How does a small helical protein hold on to a surface that is partly oily and partly charged? On our target, a YolD-like protein from the Terrabacteria group, leucines and isoleucines from a helix and nearby strands lie among acidic side chains and an occasional arginine. A binder has to cover the nonpolar parts without stranding polar groups away from water.

The target sequence: MNATLDRGMVKWAPYQSLVEQATSLAFMRRQKAKVAKPQLSNEAAEEINEILVDYCDEEVTAKYWRDGFFYEATGLISRIDTVFRYLVIGETKIELRSLVALTRD

The starting minibinder, 68 residues in three helices: SEKAEARKMLKKITPLLYRRLKRKKKEGKLKGMSDAKIERIVADIAAFKELLIEDYPGLAEKALARLQ

Predicted structure:
Amino acid sequence: MNATLDRGMVKWAPYQSLVEQATSLAFMRRQKAKVAKPQLSNEAAEEINEILVDYCDEEVTAKYWRDGFFYEATGLISRIDTVFRYLVIGETKIELRSLVALTRD
Amino acid sequence: SEKAEARKMLKKITPLLYRRLKRKKKEGKLKGMSDAKIERIVADIAAFKELLIEDYPGLAEKALARLQ
Repeated sequence: MNATLDRGMVKWAPYQSLVEQATSLAFMRRQKAKVAKPQLSNEAAEEINEILVDYCDEEVTAKYWRDGFFYEATGLISRIDTVFRYLVIGETKIELRSLVALTRD
Repeated sequence: SEKAEARKMLKKITPLLYRRLKRKKKEGKLKGMSDAKIERIVADIAAFKELLIEDYPGLAEKALARLQ
């Protein structure tokens, strides 16, 4: 809070205060929109299994969960790192625990 | 014991995946990928399937059937 807003100087919130209020509202909206991490469905697990059996250097689309939201990445599977448990699709690094679905075109 | 049976099947699956990728390479489908890279990809896919089979052990039998 900038100086001068106590003790009888009364106008309206300073710039910084208005920006902080907008940021807090955006943060609260984001928190309310979060979705819990879903479990991988049987159907999604079957599809992942088939893609891995028939992998042929093909483009795939991964849906993954991160911090309450779902994201997608499309590309070739360029790396699977079993020590740190992630895969890379195109240039997107996806933790294996966060993977929700894998599909092919 | 269902998990134990699935892990046995995964050990059978790994060499079959390797043979399948080698065949795709002969068919020109893998862009001249080296044999060493194919081995790396097979190992990585097998590790990923091991994680998947832990929660879905029935998928090992389906994968094996598809590879045979």

All the structures and binding effects here come from computation, not from experiment. Each mutant is built on the best design so far and compared with it.

## Mutant 1: K24V/L30E

Binder K24, in helix 1, hydrogen-bonds to the backbone of target D54 and Y55, and both it and loop residue L30 rest against target C56. The predicted effect of K24V/L30E is strongly negative. No reliable bound structure emerges. Valine cannot make those hydrogen bonds, and glutamate brings charge to a nonpolar contact, so either could be responsible.

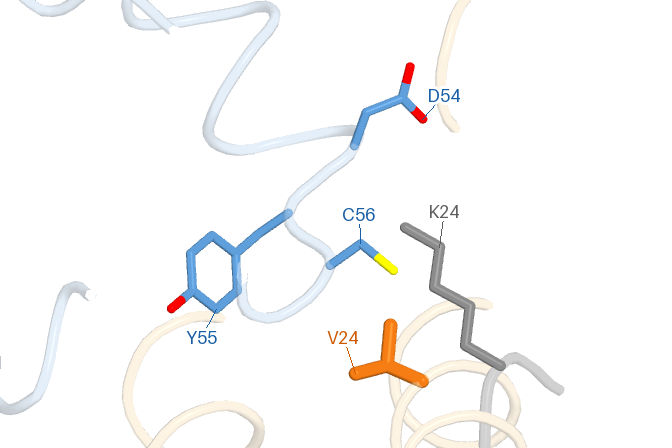
K24V near target D54, Y55 and C56, overlaid on the earlier pose, with the old side chain gray, the new one orange and target residues blue. Only one of the repeated predictions is pictured each time, with dashes for its possible hydrogen bonds; the text counts only contacts that most of the models share.

## Mutant 2: I45M/L51G

In helix 2, binder I45 touches target L52, and binder L51 lies against target R85. The pair is predicted to impair binding, and the binder's placement becomes uncertain. Glycine removes a packing side chain and tends to weaken helices, although the more flexible methionine may contribute too.

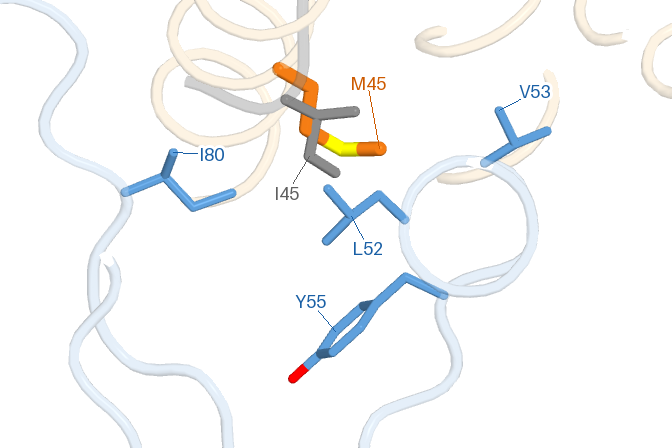
I45M with target L52, V53, Y55 and I80.

## Mutant 3: R20Y/K29E

Binder R20, in helix 1, forms a salt bridge with target D54, while K29, in the loop, only grazes target C56. This mutant is predicted to be highly deleterious. There is no dependable pose to inspect, but both substitutions remove positive charge near an acidic stretch of the target, which plausibly matters.

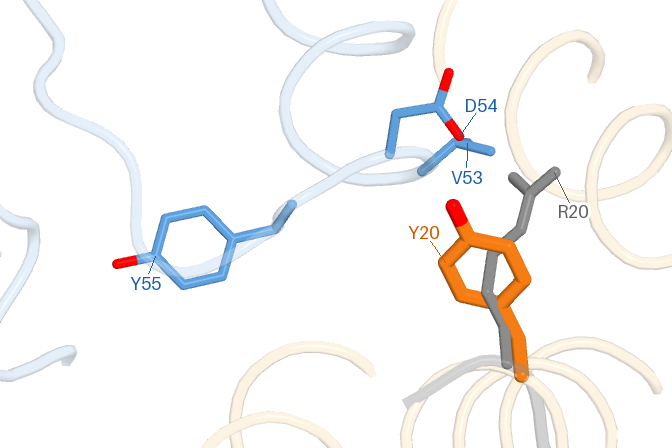
R20Y overlaid on the earlier pose, beside target V53, D54 and Y55.

## Mutant 4: K49M/Y56F

Binder K49, in helix 2, hydrogen-bonds to target N49 and lies across target L52 and V53. Binder Y56, in the following loop, hydrogen-bonds to the backbone of target L40 and touches L40, N42 and A45. The predicted effect is large and positive, and this becomes the best design so far.

M49 keeps the contact with target L52, and F56 sits against target L40, S41, N42 and A45. The hydrogen bonds are gone, so perhaps they never repaid the cost of taking polar groups out of water. We cannot divide the credit between the substitutions.

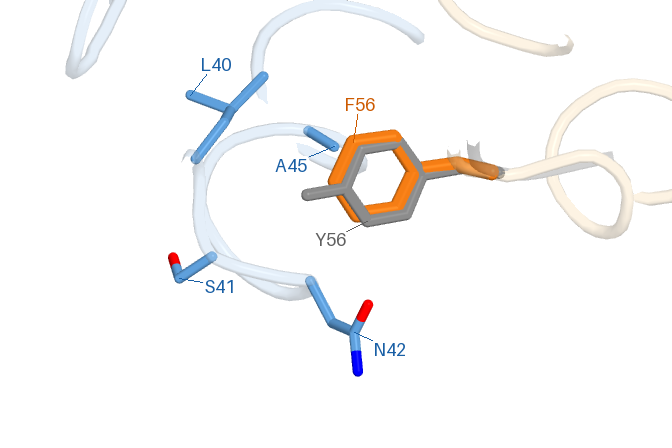
Y56F among target L40, S41, N42 and A45.

## Mutant 5: F56M

Now the binder's new F56, which covers target L40, S41, N42 and A45, becomes methionine. This is predicted to impair binding severely. M56 still reaches N42 and A45 but loses L40 and S41, and a flexible chain may fill this spot less well than a flat ring.

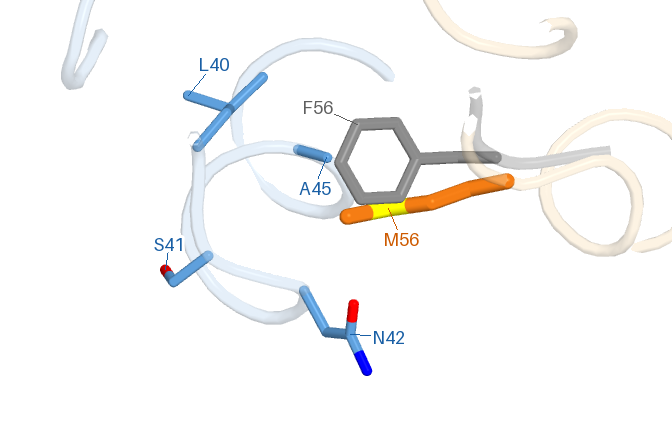
F56M with target L40, S41, N42 and A45.

## Mutant 6: F48R

Binder F48, in helix 2, nestles among target I48, L52, I80, L87 and L96. Arginine here is predicted to be very deleterious, and no convincing complex forms in the model. The likely reason is the cost of burying a charge among hydrocarbon side chains.

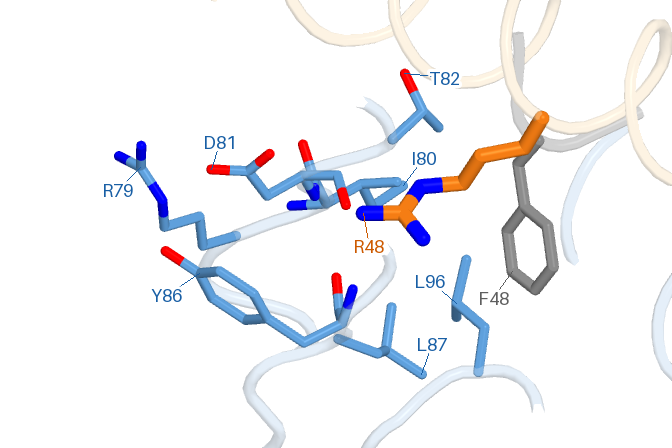
F48R overlaid on the earlier pose, with target R79, I80, D81, T82, Y86, L87 and L96.

## Mutant 7: F56T

We return to binder F56 and its patch from target L40 to A45, this time with threonine. The substitution is predicted to be neutral, so F56 stays.

Like methionine, T56 touches only target N42 and A45, so losing L40 and S41 cannot by itself explain mutant 5. Contacts also shift elsewhere, with binder M33 and K37 now engaging target D57, which may compensate.

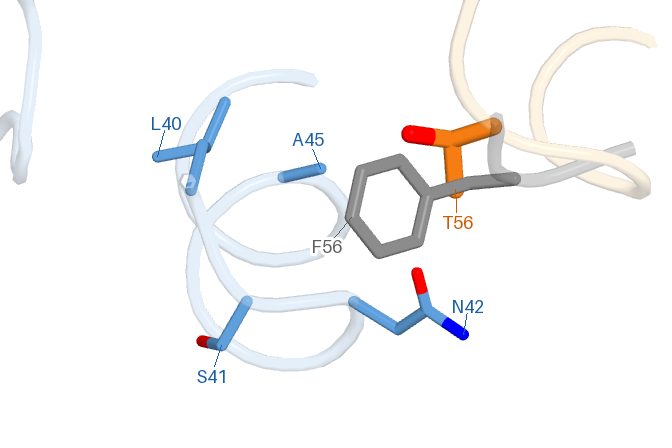
F56T with target L40, S41, N42 and A45.

## Mutant 8: E54D/E61K

Neither binder E54, in helix 2, nor E61, in helix 3, has a stable contact with the target. The predicted effect is sharply negative, with no trustworthy pose. Contacts do not explain this; the substitutions may disturb the binder's own fold, since aspartate, for one, suits helices less than glutamate.

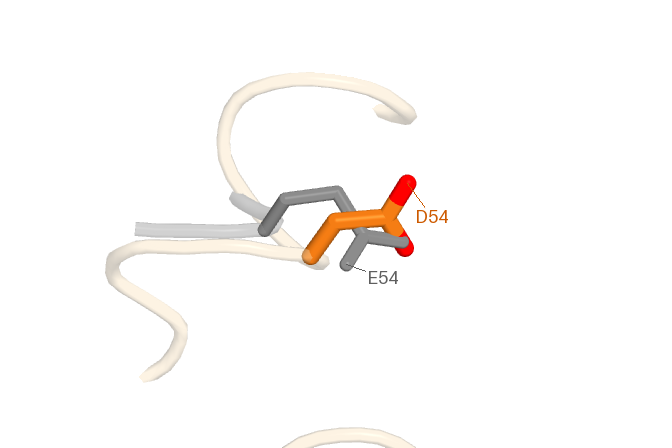
Binder E54D overlaid on the earlier pose, with no target residue close enough to draw.

## Mutant 9: R20H

Histidine replaces binder R20, the salt-bridge partner of target D54. Predicted binding is essentially unchanged, and we keep arginine. H20 hydrogen-bonds to D54 instead, suggesting that a polar partner can suffice without a full positive charge.

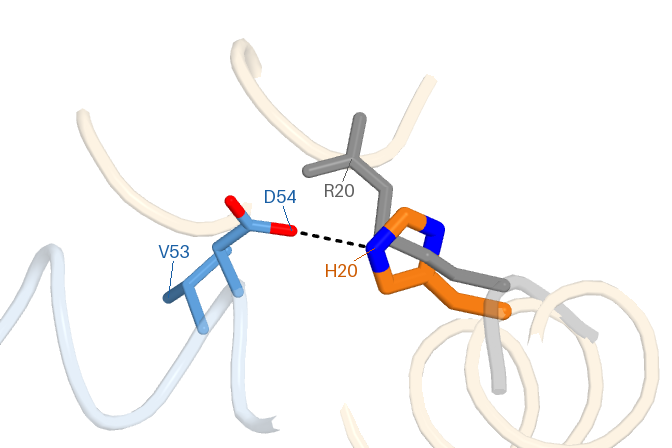
R20H beside target V53 and D54.

## Mutant 10: L21F/A47E

Binder L21, in helix 1, leans on target Y55, and A47, in helix 2, on target T82. Together the substitutions are predicted to impair binding greatly.

E47 gains a hydrogen bond to T82, but F21 hardly reaches Y55, and binder I41 and I45 lose their contacts with that tyrosine. The larger side chains may be displacing helix 2.

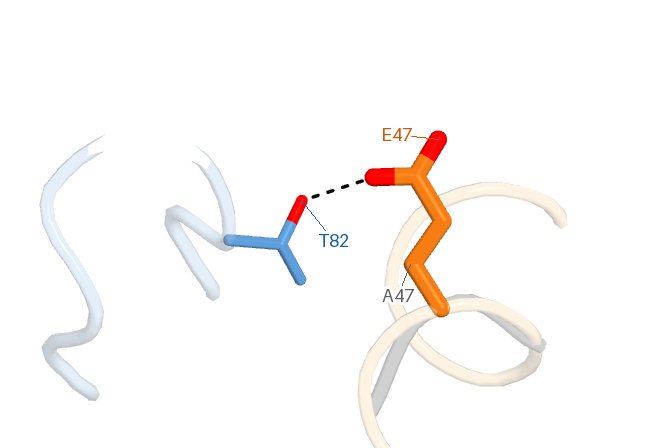
A47E next to target T82.

## Mutant 11: F56L/R66W

Binder F56 covers the patch around target N42, while R66, in helix 3, touches target V53 and pairs with target D54. This combination is predicted to be strongly deleterious, and its binding mode is unresolved. Tryptophan gives up a salt bridge, but position 56 can be sensitive by itself, so the cause remains open.

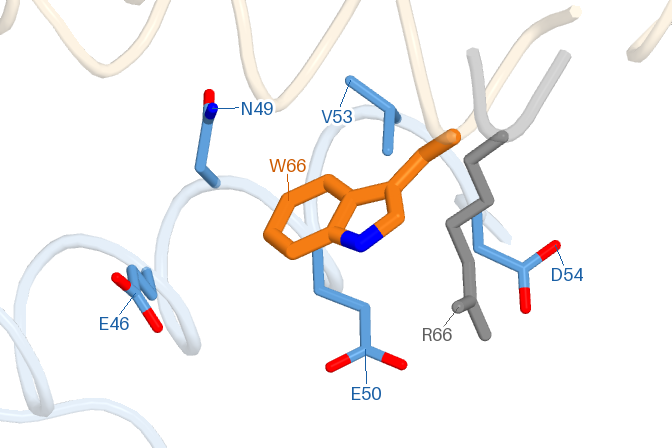
R66W with target E46, N49, E50, V53 and D54.

## Mutant 12: I41V/F48K

Both sites are in helix 2, where binder I41 touches target Y55 and F48 occupies the hydrophobic cluster around target L52 and I80. The predicted effect is heavily negative, without a credible pose. Lysine probably suffers as arginine did at position 48, though the shorter valine may add to the loss.

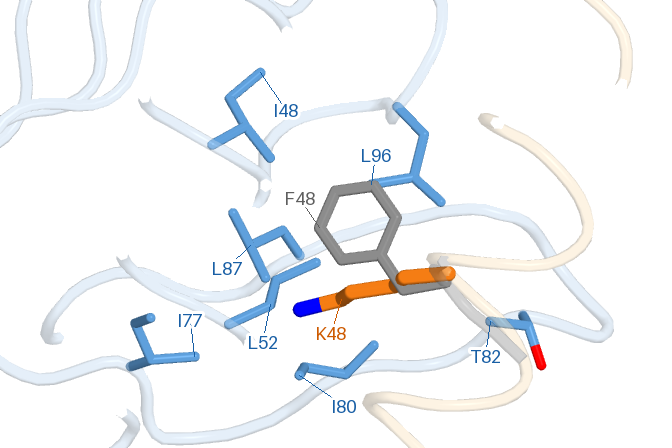
F48K overlaid on the earlier pose, among target I48, L52, I77, I80, T82, L87 and L96.

## Mutant 13: M49W

Binder M49 rests on target L52. Tryptophan in its place is predicted to impair binding. W49 adds contact with target V53 and a hydrogen bond to target N49, yet binder F48 loses target I80 and binder L17 loses V53. The bulky ring seems to gain local contacts at its neighbors' expense.

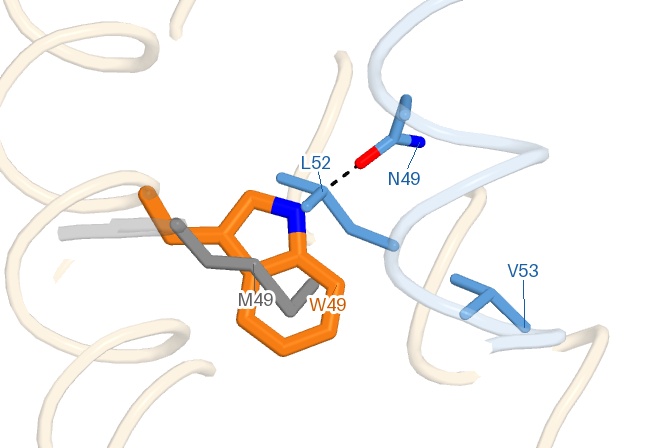
M49W against target N49, L52 and V53.

## Mutant 14: K37R

Binder K37, early in helix 2, has no persistent partner on the target. Arginine is predicted to be beneficial, giving us a new best design so far.

R37 forms a salt bridge with target D57, perhaps because its longer reach and broad guanidinium group hold the carboxylate more readily. Nearby, binder R20 takes over from K24 in bonding to the backbone of target D54 and Y55.

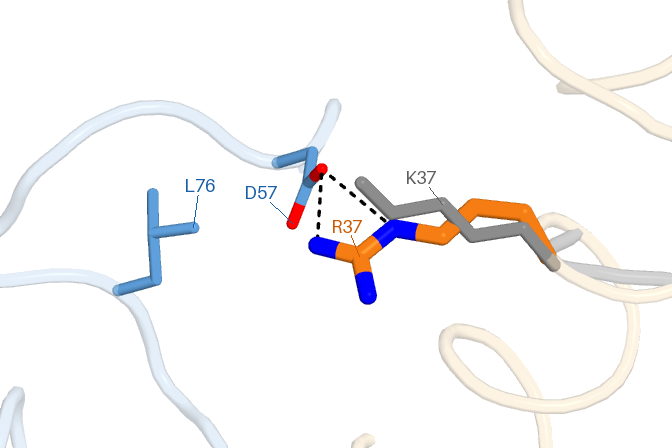
K37R with target D57 and L76, the old binder overlaid on the new pose.

## Mutant 15: L21Y/D55G

Binder L21 now touches target C56, and binder D55, at the end of helix 2, just brushes target R85. The predicted effect of the pair is strongly negative.

Y21 contacts target Y55 and C56 and hydrogen-bonds to the Y55 backbone, but binder R20 loses its backbone bonds there. G55 makes no lasting contact. Crowding by the ring or loosening by glycine could be the cause.

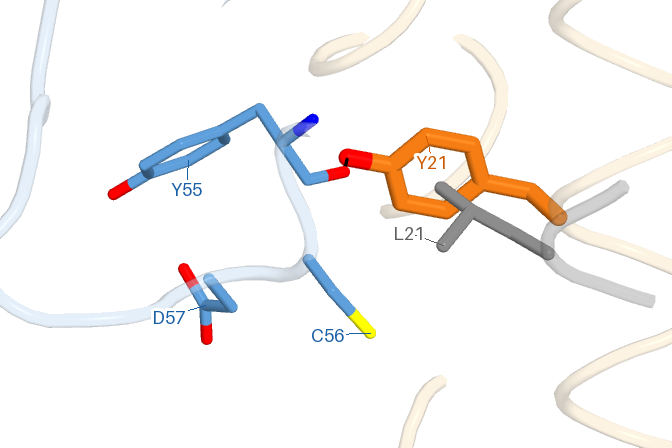
L21Y with target Y55, C56 and D57.

## Mutant 16: K26A

Binder K26, in helix 1, makes no regular contact with the target. The substitution is predicted to be neutral and is not carried forward. A26 makes none either, as we might expect outside the interface.

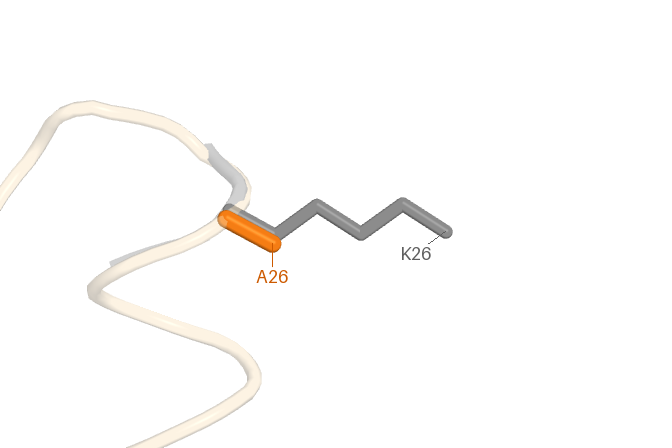
K26A, with no target residue near enough to draw.

## Mutant 17: E5R/D44N

Binder E5, in helix 1, lies away from the target, while D44, in helix 2, skims target I77, S78, R79 and I80. This mutant is predicted to improve binding and becomes the best design so far.

N44 hydrogen-bonds to the backbone of target I77 and S78, while binder R20 loses its backbone bonds. An amide can donate to backbone carbonyls, which a charged aspartate cannot. That is an attractive explanation, but R5, though still out of contact, changes the net charge and may contribute.

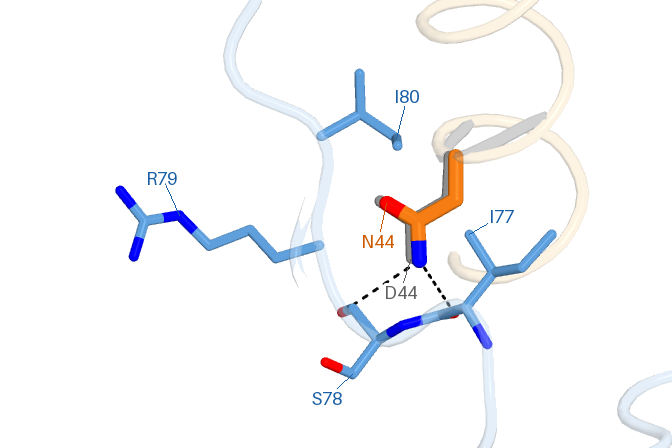
D44N alongside target I77, S78, R79 and I80.

## Mutant 18: R20K/L21I

By now binder R20 only lightly touches target V53 and D54, and L21 remains against target C56. We see no appreciable change in predicted binding, so neither substitution is kept. K20 forms a salt bridge with D54 and I21 preserves the C56 contact, consistent with conservative replacements at a tolerant edge.

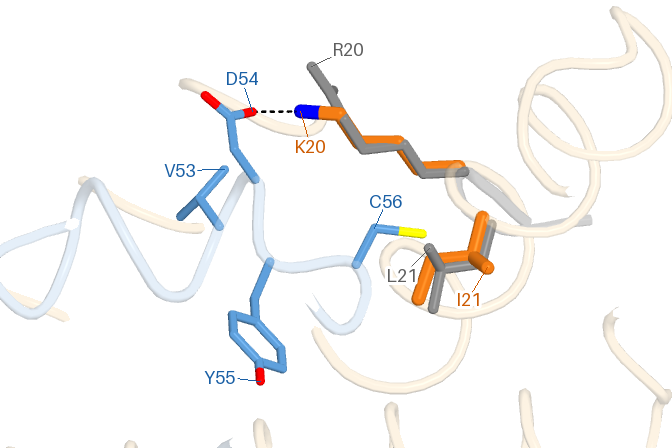
L21I and R20K with target V53, D54, Y55 and C56.

## Mutant 19: E50L/E54R

In helix 2, binder E50 lies against target T82, and binder E54 is at the fringe of target R85. The predicted effect is neutral, and the best design so far stands. L50 keeps the T82 contact, while R54 lies against R85, where added packing may offset repulsion between like charges.

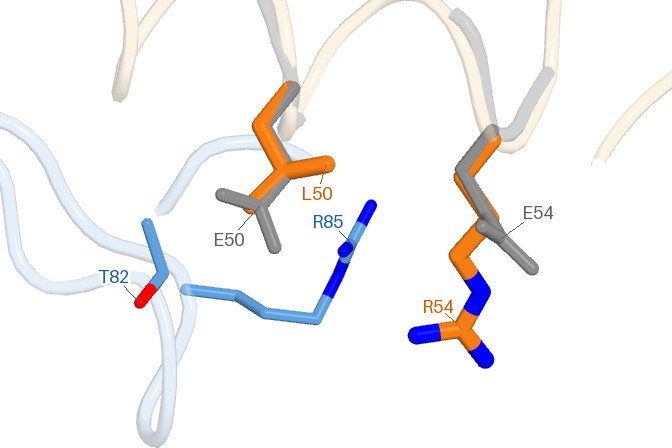
E50L and E54R beside target T82 and R85.

## What the target asks for

The best design overall is mutant 17, carrying E5R/K37R/D44N/K49M/Y56F, with a confidently modelled interface and far better predicted binding than the start.

Its sequence: SEKARARKMLKKITPLLYRRLKRKKKEGKLKGMSDARIERIVANIAAFMELLIEDFPGLAEKALARLQ

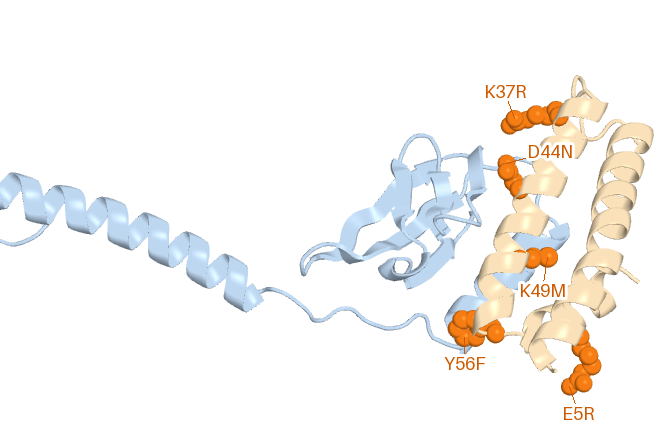
The final complex, with the target pale blue, the binder pale orange and side chains that differ from the start as orange spheres.

The predictions favor a hydrophobic center on helix 2. Binder F48 sits among target I48, L52, I77, I80, L87, L99 and L102, supported by binder I45, L51 and a methionine at 49, where tryptophan does worse. At binder position 56, phenylalanine covers target L40, S41, N42 and A45; threonine is tolerated there and methionine is not.

Around the center, they favor matched polar groups: binder R37 for target D57 and, less certainly, N44 for the backbone of target I77 and S78. In helix 3, the final model pairs binder K62 with target E46 and binder R66 with target E50. Binder position 20 accepts arginine, histidine or lysine.

Above all, the predictions argue against positive charge at binder position 48. Aromatic rings at 21 and glycine in helix 2 also look risky, though each appears only in paired substitutions. An extra hydrogen bond is no guarantee of better predicted binding, particularly when a larger side chain costs its neighbors their contacts.